Q: Which surface of the target does the binder cover? The target is a DUF3293 domain-containing protein from Motilimonas, and the binder is a 72-residue minibinder.
Target sequence: MSKLQHSLWLAYQQTYFQWCQSKLHAPRFVIVTAYNPKGIVQPRYANRLAHQRLLRYLRIHRKMFSCLSGMSADGSYTELSVAVACSVREGKYIGWQFKQNAIYWIKDDQLFLESVLMGSGLAHLGLFSARCLAN
Starting binder sequence: NPSISEPELVLNLLRIAEEVLEEGPKNAEEAKERLREKFAEYAKKFNVDVDEFLEELDEQLEEYFEKISELQ

Computed backbone of the complex, before any changes:
């Protein structure tokens, strides 16, 4: 794992969230983004298009989802993301299809970060609700 | 003596790289030149070492423009 990839894994563990739509009311869900596949930086417009492709994928496969932003604690970095009511295994598959290094999953408000393309990796990050920013 | 954590640093540097690409540089050389300038300014302003990240992000910019050239 390169220096950049290792630093990204640490940064993923400090992510905060802000709902863009009504909250997803499910006891288990996954958070996936389409931004910066493999951690490779993209211009904003390309990331926005990738996000639309993710939404289209979820609609075609009839998934229940709601949109939210993932962001750094100070808000200086943000990325559009989607909370999807699905299993961890299915969430990892979606992350793999969109070439994402990792996904988040939530079970009964417990937040986990799980690697998809970065080898084995799982981190328990405490409560998801504690990382949700108010509007 | 404020310090920037490595996770915060990498996200700030990624944001800078995103801005460089969004500004619409014409080729990889122009993009890398702008990135180097912005990283040097950031490193001086915040007294941090950005060299390892700059090296990797330079490679990412080269890949980005190589991919775009395939569409021409």

A: It covers the target's first helix, from K3 to Q14, plus the loop from K38 to P43, the start of the helix after it (R44, Y45) and a loop from S72 to Y77. Binder helices 1 and 3 make the contacts. In helix 1, E6 pairs with the target's K3, L11 packs on A11 and Y77, and L21 packs on V41, Q42 and P43. In helix 3, F53 packs on K3, L4 and S7, while Q60 hydrogen-bonds to the backbone of G39 and V41. The structures and binding outcomes discussed here all come from computation; none has been measured.

Q: Take K67E, late in binder helix 3. Does this design show enhanced affinity over the starting one?

A: K67 has no steady contact with the target. The prediction is yes, enhanced, so K67E is carried forward. E67 makes no steady contact either, but binder E22 gains a salt bridge with the target's R44. Perhaps an acid simply suits a surface rich in lysine and arginine better than a lysine does.

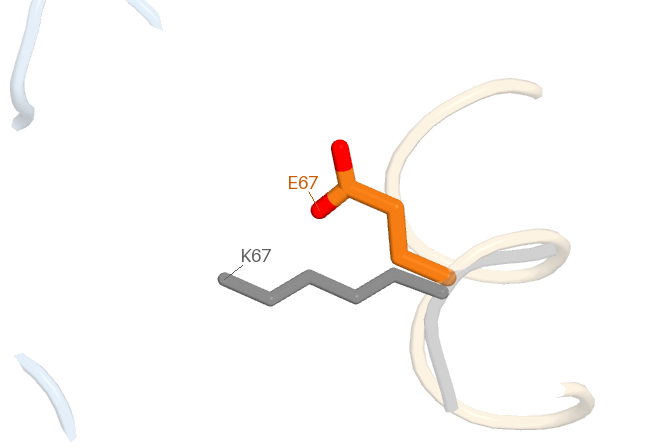
Close-up of K67E, with the old side chain in gray and the new one in orange; target residues are blue in these views, though none lies close enough to be drawn here. Only one of the repeated predictions is pictured each time, with dashes for its possible hydrogen bonds; only those that persist from model to model count as bonds in the text.

Q: Now P7A with E19D, both in helix 1. If they were made, would binding to the target suffer?

A: P7 packs on the target's L10, A11 and Q14; E19 has no steady contact. No, binding is predicted to improve, and both mutations join the incumbent. A7 still packs on L10 and A11, and E6 now reaches L10, though the salt bridges from E22 to R44 and from E52 to K3 are lost. Alanine is small and favors helix, which may help, but the pair can't be separated.

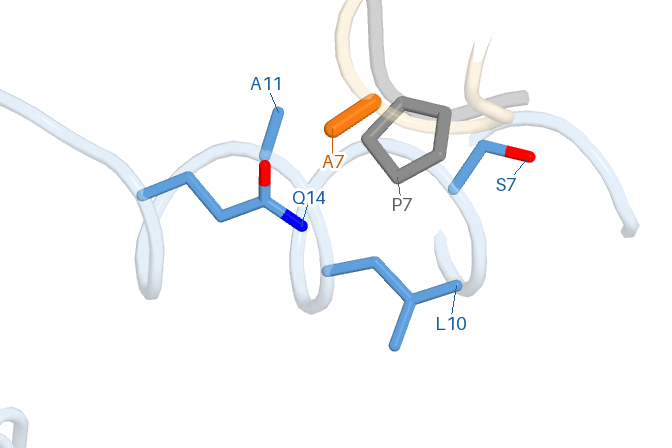
Close-up of P7A beside the target's S7, L10, A11 and Q14.

Q: Next is E22M, in helix 1. Is it predicted to strengthen or weaken binding?

A: In the incumbent, E22 packs on the target's R44 and hydrogen-bonds to its backbone. The mutation is predicted to weaken binding severely, so E22 stays. The model finds no reliable placement for this design. Methionine has neither the negative charge nor the hydrogen-bonding ability of glutamate, a plausible handicap beside an arginine.

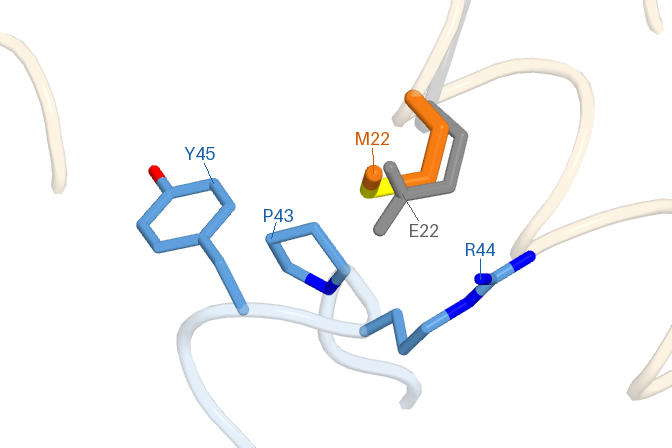
Close-up of E22M, laid onto the earlier design's pose, near the target's P43, R44 and Y45.

Q: What about A7E, where A7 packs on the target's L10 and A11? Does it show enhanced affinity over the incumbent?

A: No, the predicted affinity is greatly diminished, and A7 is kept. The computed pose is no longer trustworthy. A likely reason is that glutamate puts a larger, charged side chain against a greasy patch that alanine fits.

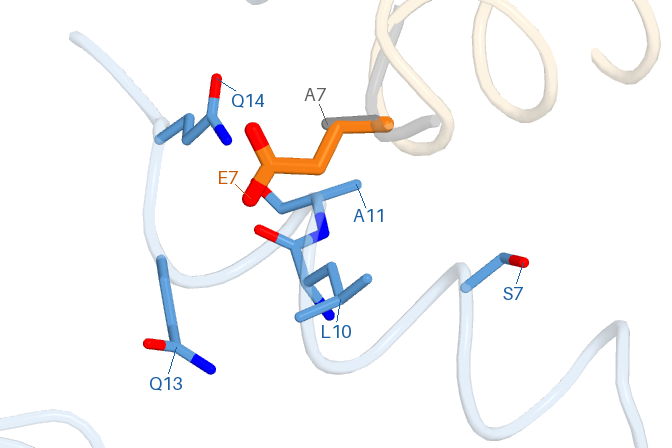
Close-up of A7E, laid onto the earlier design's pose, near the target's S7, L10, A11, Q13 and Q14.

Q: Consider E22P together with E63L in helix 3. Would binding suffer?

A: E22 has its R44 contacts, and E63 only grazes the target's I40. Yes, binding is predicted to suffer badly, and neither mutation is kept. No dependable pose emerges. Proline tends to disrupt a helix and also removes the acid, so E22P is a reasonable suspect, but E63L isn't tested alone.

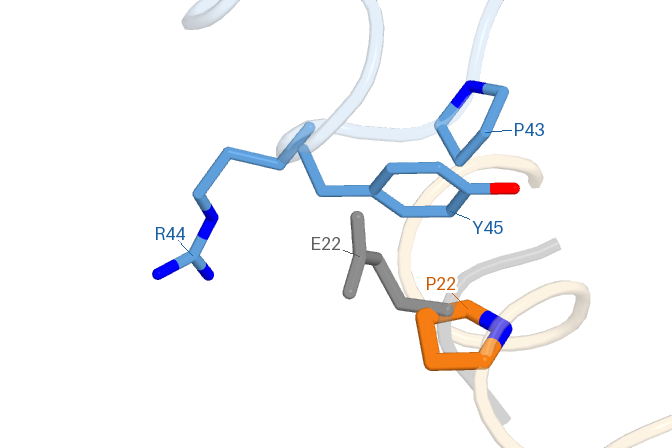
Close-up of E22P, laid onto the earlier design's pose, near the target's P43, R44 and Y45.

Q: And E22A, which trims that same R44-contacting side chain? Is it predicted to strengthen or weaken binding?

A: Predicted to weaken it, though less drastically than E22M; the incumbent stands. A22 only brushes P43, R44 and Y45. Elsewhere, L14 newly packs on the target's V41 and Y77 and E18 hydrogen-bonds to Y77, while E6 loses L10. Those gains apparently don't make up for the missing acid.

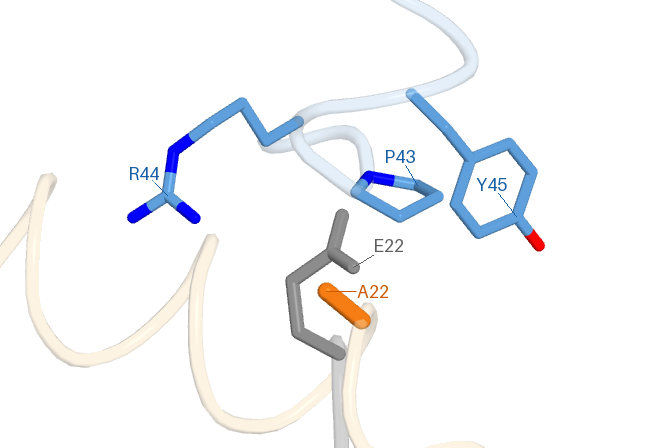
Close-up of E22A near the target's P43, R44 and Y45.

Q: Suppose E22A is paired with E56D in helix 3. Does that design show enhanced affinity over the incumbent?

A: E56 packs on the target's L4 and hydrogen-bonds to S2 and to the backbone of K3 and L4. No, affinity is predicted to be diminished, and both glutamates remain. D56 keeps L4 but loses S2 and the K3 backbone, as might be expected of a shorter acid. E22A is already unfavorable alone, so the share due to E56D is unknown.

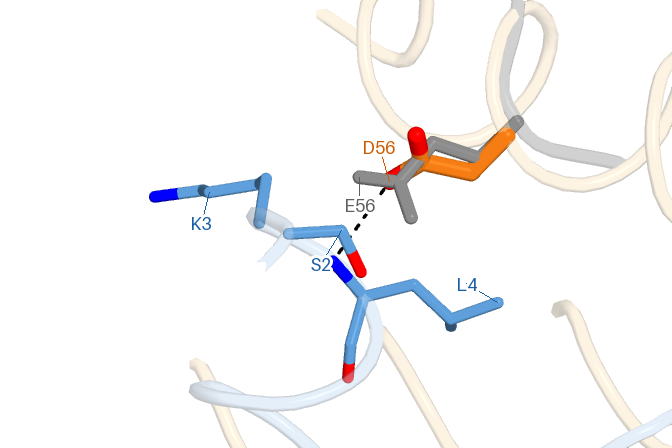
Close-up of E56D near the target's S2, K3 and L4.

Q: Then E6K with E56A. If both were made, would binding suffer?

A: E6 forms a salt bridge with the target's K3, hydrogen-bonds to S7 and packs on S7 and L10; E56 has the contacts just described. Yes, binding is predicted to suffer, and the incumbent is unchanged. K6 has only glancing contact with S7 and L10, and A56 retains just its packing on L4. Lysine facing lysine swaps attraction for repulsion, a likely cost, though the two changes aren't separated.

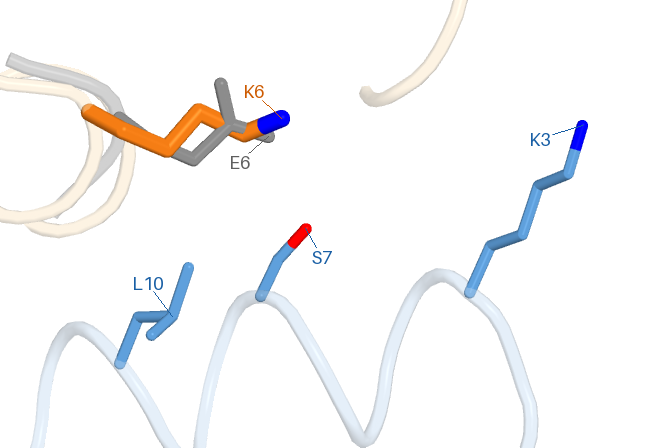
Close-up of E6K near the target's K3, S7 and L10.

Q: How about L11W and N12P, neighbors in helix 1? Do they strengthen or weaken predicted binding?

A: L11 packs on the target's A11, S72 and Y77, and N12 hydrogen-bonds to S76. The pair is predicted to weaken binding, so neither is adopted. W11 touches the same residues, but P12 barely meets S76, and E6 loses its contacts with S7 and L10. Proline's side chain can't replace asparagine's hydrogen bond, though the tryptophan's bulk may also contribute.

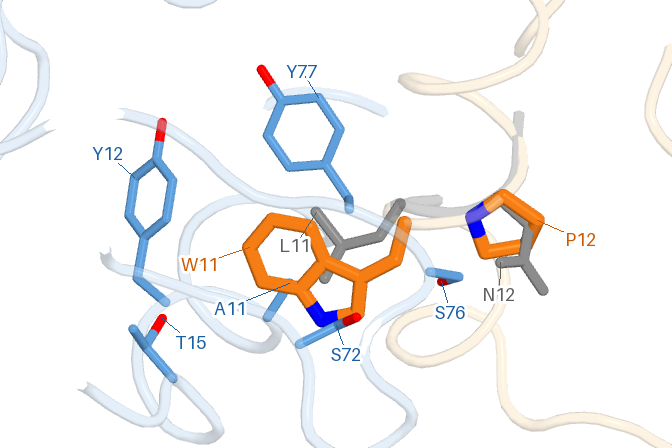
Close-up of L11W and N12P near the target's A11, Y12, T15, S72, S76 and Y77.

Q: F53E replaces the helix 3 aromatic that packs on the target's K3, L4 and S7. Is affinity enhanced over the incumbent?

A: No, it is predicted to be far lower, and F53 stays. E53 has no steady contact with the target. E52 picks up a salt bridge with K3 as E6 loses its own. The probable cause is the loss of a large aromatic surface, which a charge doesn't replace even with a lysine nearby.

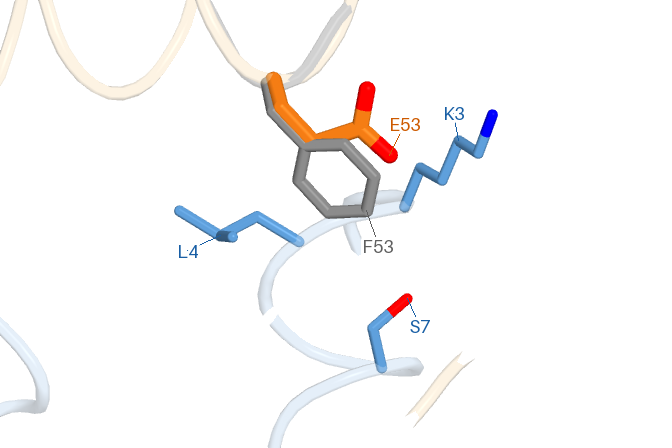
Close-up of F53E near the target's K3, L4 and S7.

Q: Next, E22F with Y64W in helix 3. Would binding suffer?

A: E22 sits on R44 as before; Y64 packs on the target's P43 and hydrogen-bonds to Y45. Yes, a severe loss is predicted, and both original residues stay. The model can't place this design with confidence. Phenylalanine again removes the acid beside R44, which probably hurts, but the effect of Y64W alone remains open.

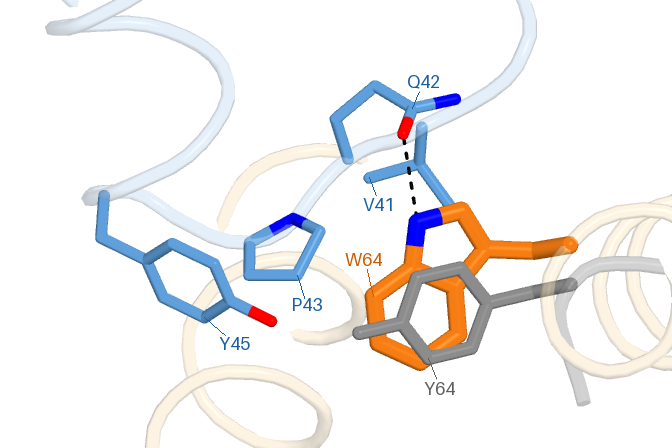
Close-up of Y64W near the target's V41, Q42, P43 and Y45.

Q: L21Q with E22Q puts two amides side by side in helix 1. Is binding predicted to strengthen or weaken?

A: L21 packs on the target's V41, Q42 and P43, next to E22's contacts with R44. Binding is predicted to weaken severely, and the incumbent holds. No credible pose is found. One mutation trades a greasy side chain for a polar one and the other gives up a negative charge; either could be costly.

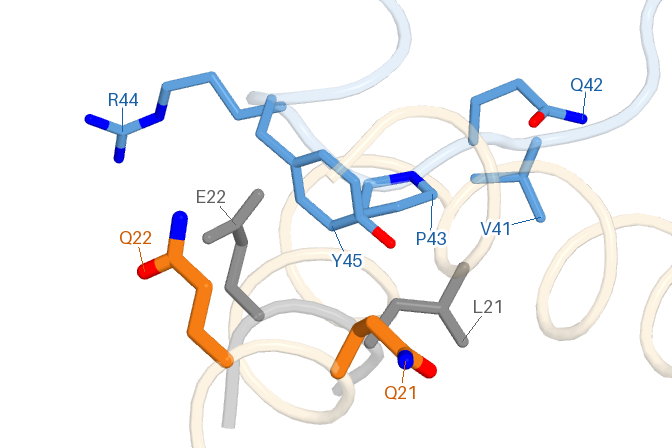
Close-up of L21Q and E22Q, laid onto the earlier design's pose, near the target's V41, Q42, P43, R44 and Y45.

Q: What of E18D in helix 1 with E56Q in helix 3? Does the pair enhance affinity?

A: E18 packs on the target's V41, and E56 holds S2, L4 and the backbone of K3 and L4. No, the prediction is a large drop, so both glutamates are retained. With no reliable pose, the contacts can't explain it. Aspartate's shorter reach and the charge lost at position 56 are both candidates.

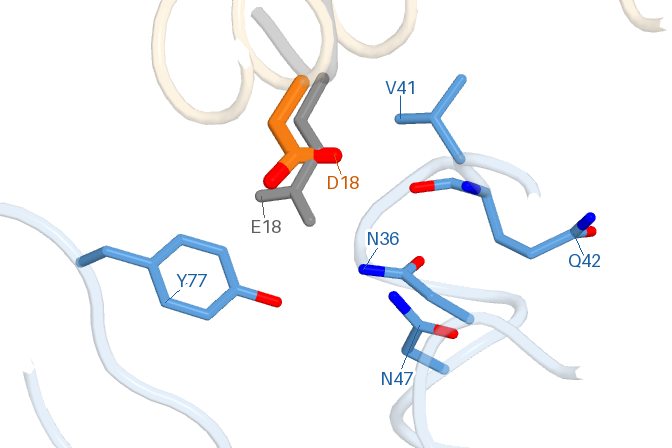
Close-up of E18D, laid onto the earlier design's pose, near the target's N36, V41, Q42, N47 and Y77.

Q: Q60N shortens a helix 3 amide that packs on the target's I40 and hydrogen-bonds to the backbone of G39 and V41. Would binding suffer?

A: No, it is predicted to improve, and N60 enters the incumbent. N60 keeps all those contacts. Around it, E56 packs on K3, E63 packs on I40 and E67 forms a salt bridge with K38, while E6 loses L10 and V10 loses L8. Perhaps the shorter amide lets helix 3 sit better against this loop.

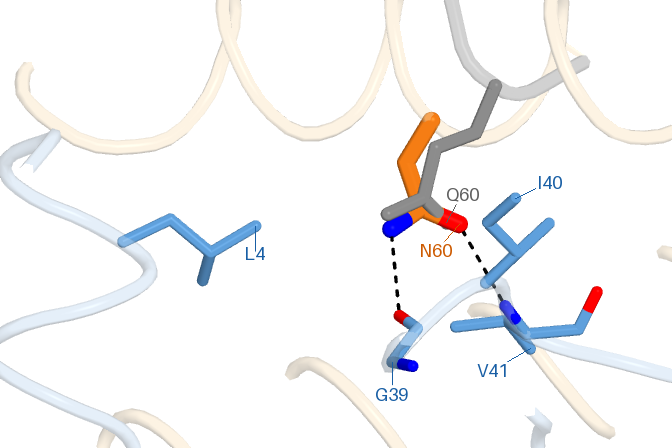
Close-up of Q60N near the target's L4, G39, I40 and V41.

Q: Now R15L in helix 1. Is it predicted to strengthen or weaken binding?

A: R15 lies near the target's R44, like charge facing like. Even so, the mutation is predicted to weaken binding greatly, and R15 stays for now. L15 packs on Y77, V10 gains A11 and E63 gains a salt bridge with K38, but E6 loses its hydrogen bond to S7 and E56 its bond to S2. These contacts don't account for so large a drop.

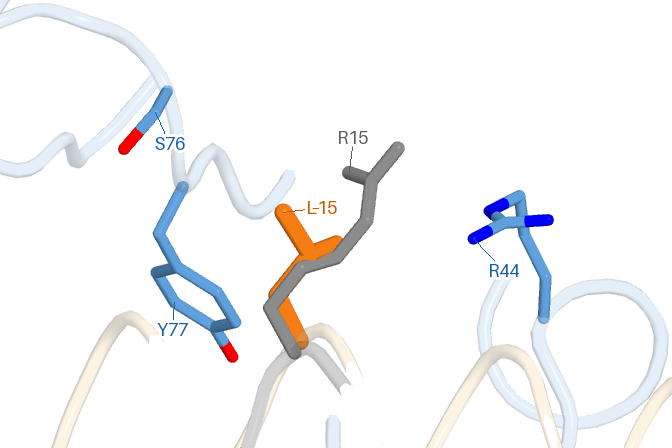
Close-up of R15L near the target's R44, S76 and Y77.

Q: Suppose R15L comes with E18Q. Does that design show enhanced affinity over the incumbent?

A: E18 now hydrogen-bonds to the target's N36 and packs on V41. Yes, affinity is predicted to be enhanced, and both mutations are carried forward. L15 again packs on Y77. Q18 packs on V41 and R44 and hydrogen-bonds to R44 and to the backbone of Q42, while E22 regains its salt bridge with R44. R15L fares badly alone, so the gain depends on having E18Q alongside; the new polar contacts may be why.

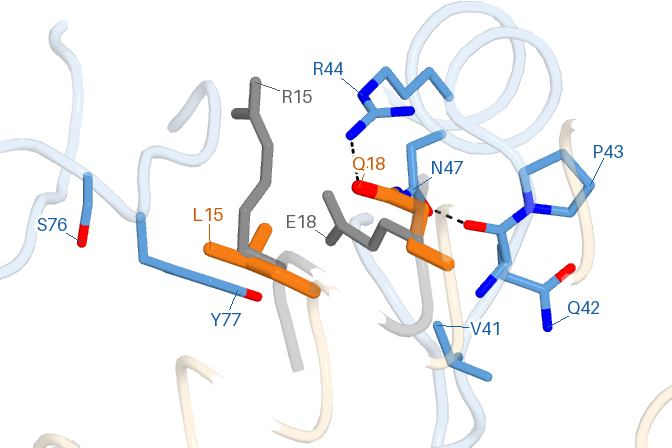
Close-up of R15L and E18Q near the target's V41, Q42, P43, R44, N47, S76 and Y77.

Q: And E22D, which keeps the acid but shortens it? Would binding suffer?

A: E22 packs on the target's P43 and R44, with a salt bridge to R44 and a hydrogen bond to its backbone. No, predicted binding holds about steady, so the incumbent keeps E22. D22 loses P43 but retains the R44 contacts, which fits the idea that the acid matters most here.

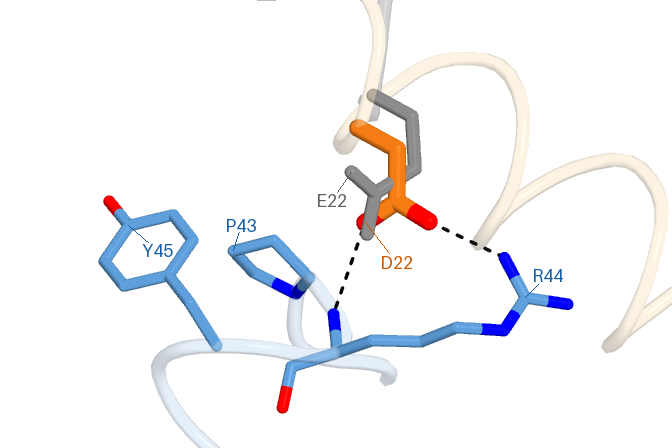
Close-up of E22D near the target's P43, R44 and Y45.

Q: Which design stands as the overall best?

A: The one carrying K67E, P7A, E19D, Q60N, R15L and E18Q, predicted to bind far better than the starting design.
Final binder sequence: NPSISEAELVLNLLLIAQDVLEEGPKNAEEAKERLREKFAEYAKKFNVDVDEFLEELDENLEEYFEEISELQ

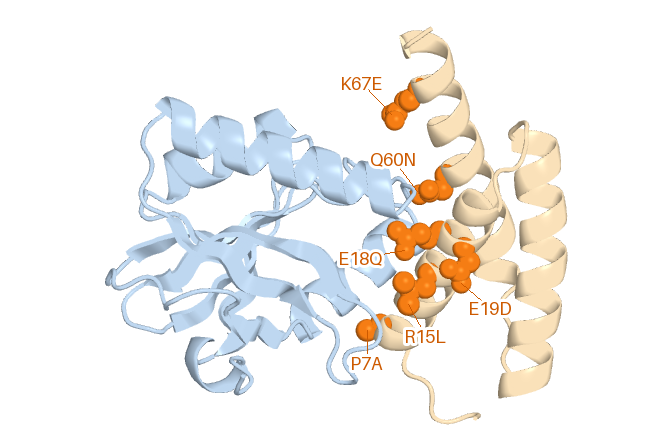
The whole final complex, with the target in pale blue, the binder in pale orange and the side chains that differ from the start as orange spheres.

Q: So what does this target want from a binder?

A: The predictions favor acids facing its basic residues: E6 and E52 toward K3, E22 and D19 toward R44, E63 and E67 toward K38. Position 22 is the best tested. Aspartate is tolerated, alanine costs binding and methionine costs more; proline, phenylalanine and glutamine also fail, though only in pairs. Between the charges, the target wants greasy contact: F53 on K3, L4 and S7, L11 on A11 and Y77, and L21 on V41 and P43. Position 7 should stay small and uncharged. Position 60 suits a short amide that reaches the backbone of G39 and V41. L15 is favorable only alongside Q18. Glutamate looks best at 56, but its replacements were all tried with other changes. The things to avoid are a charge in place of F53 or A7, the loss of the acid at 22, and probably a lysine facing K3.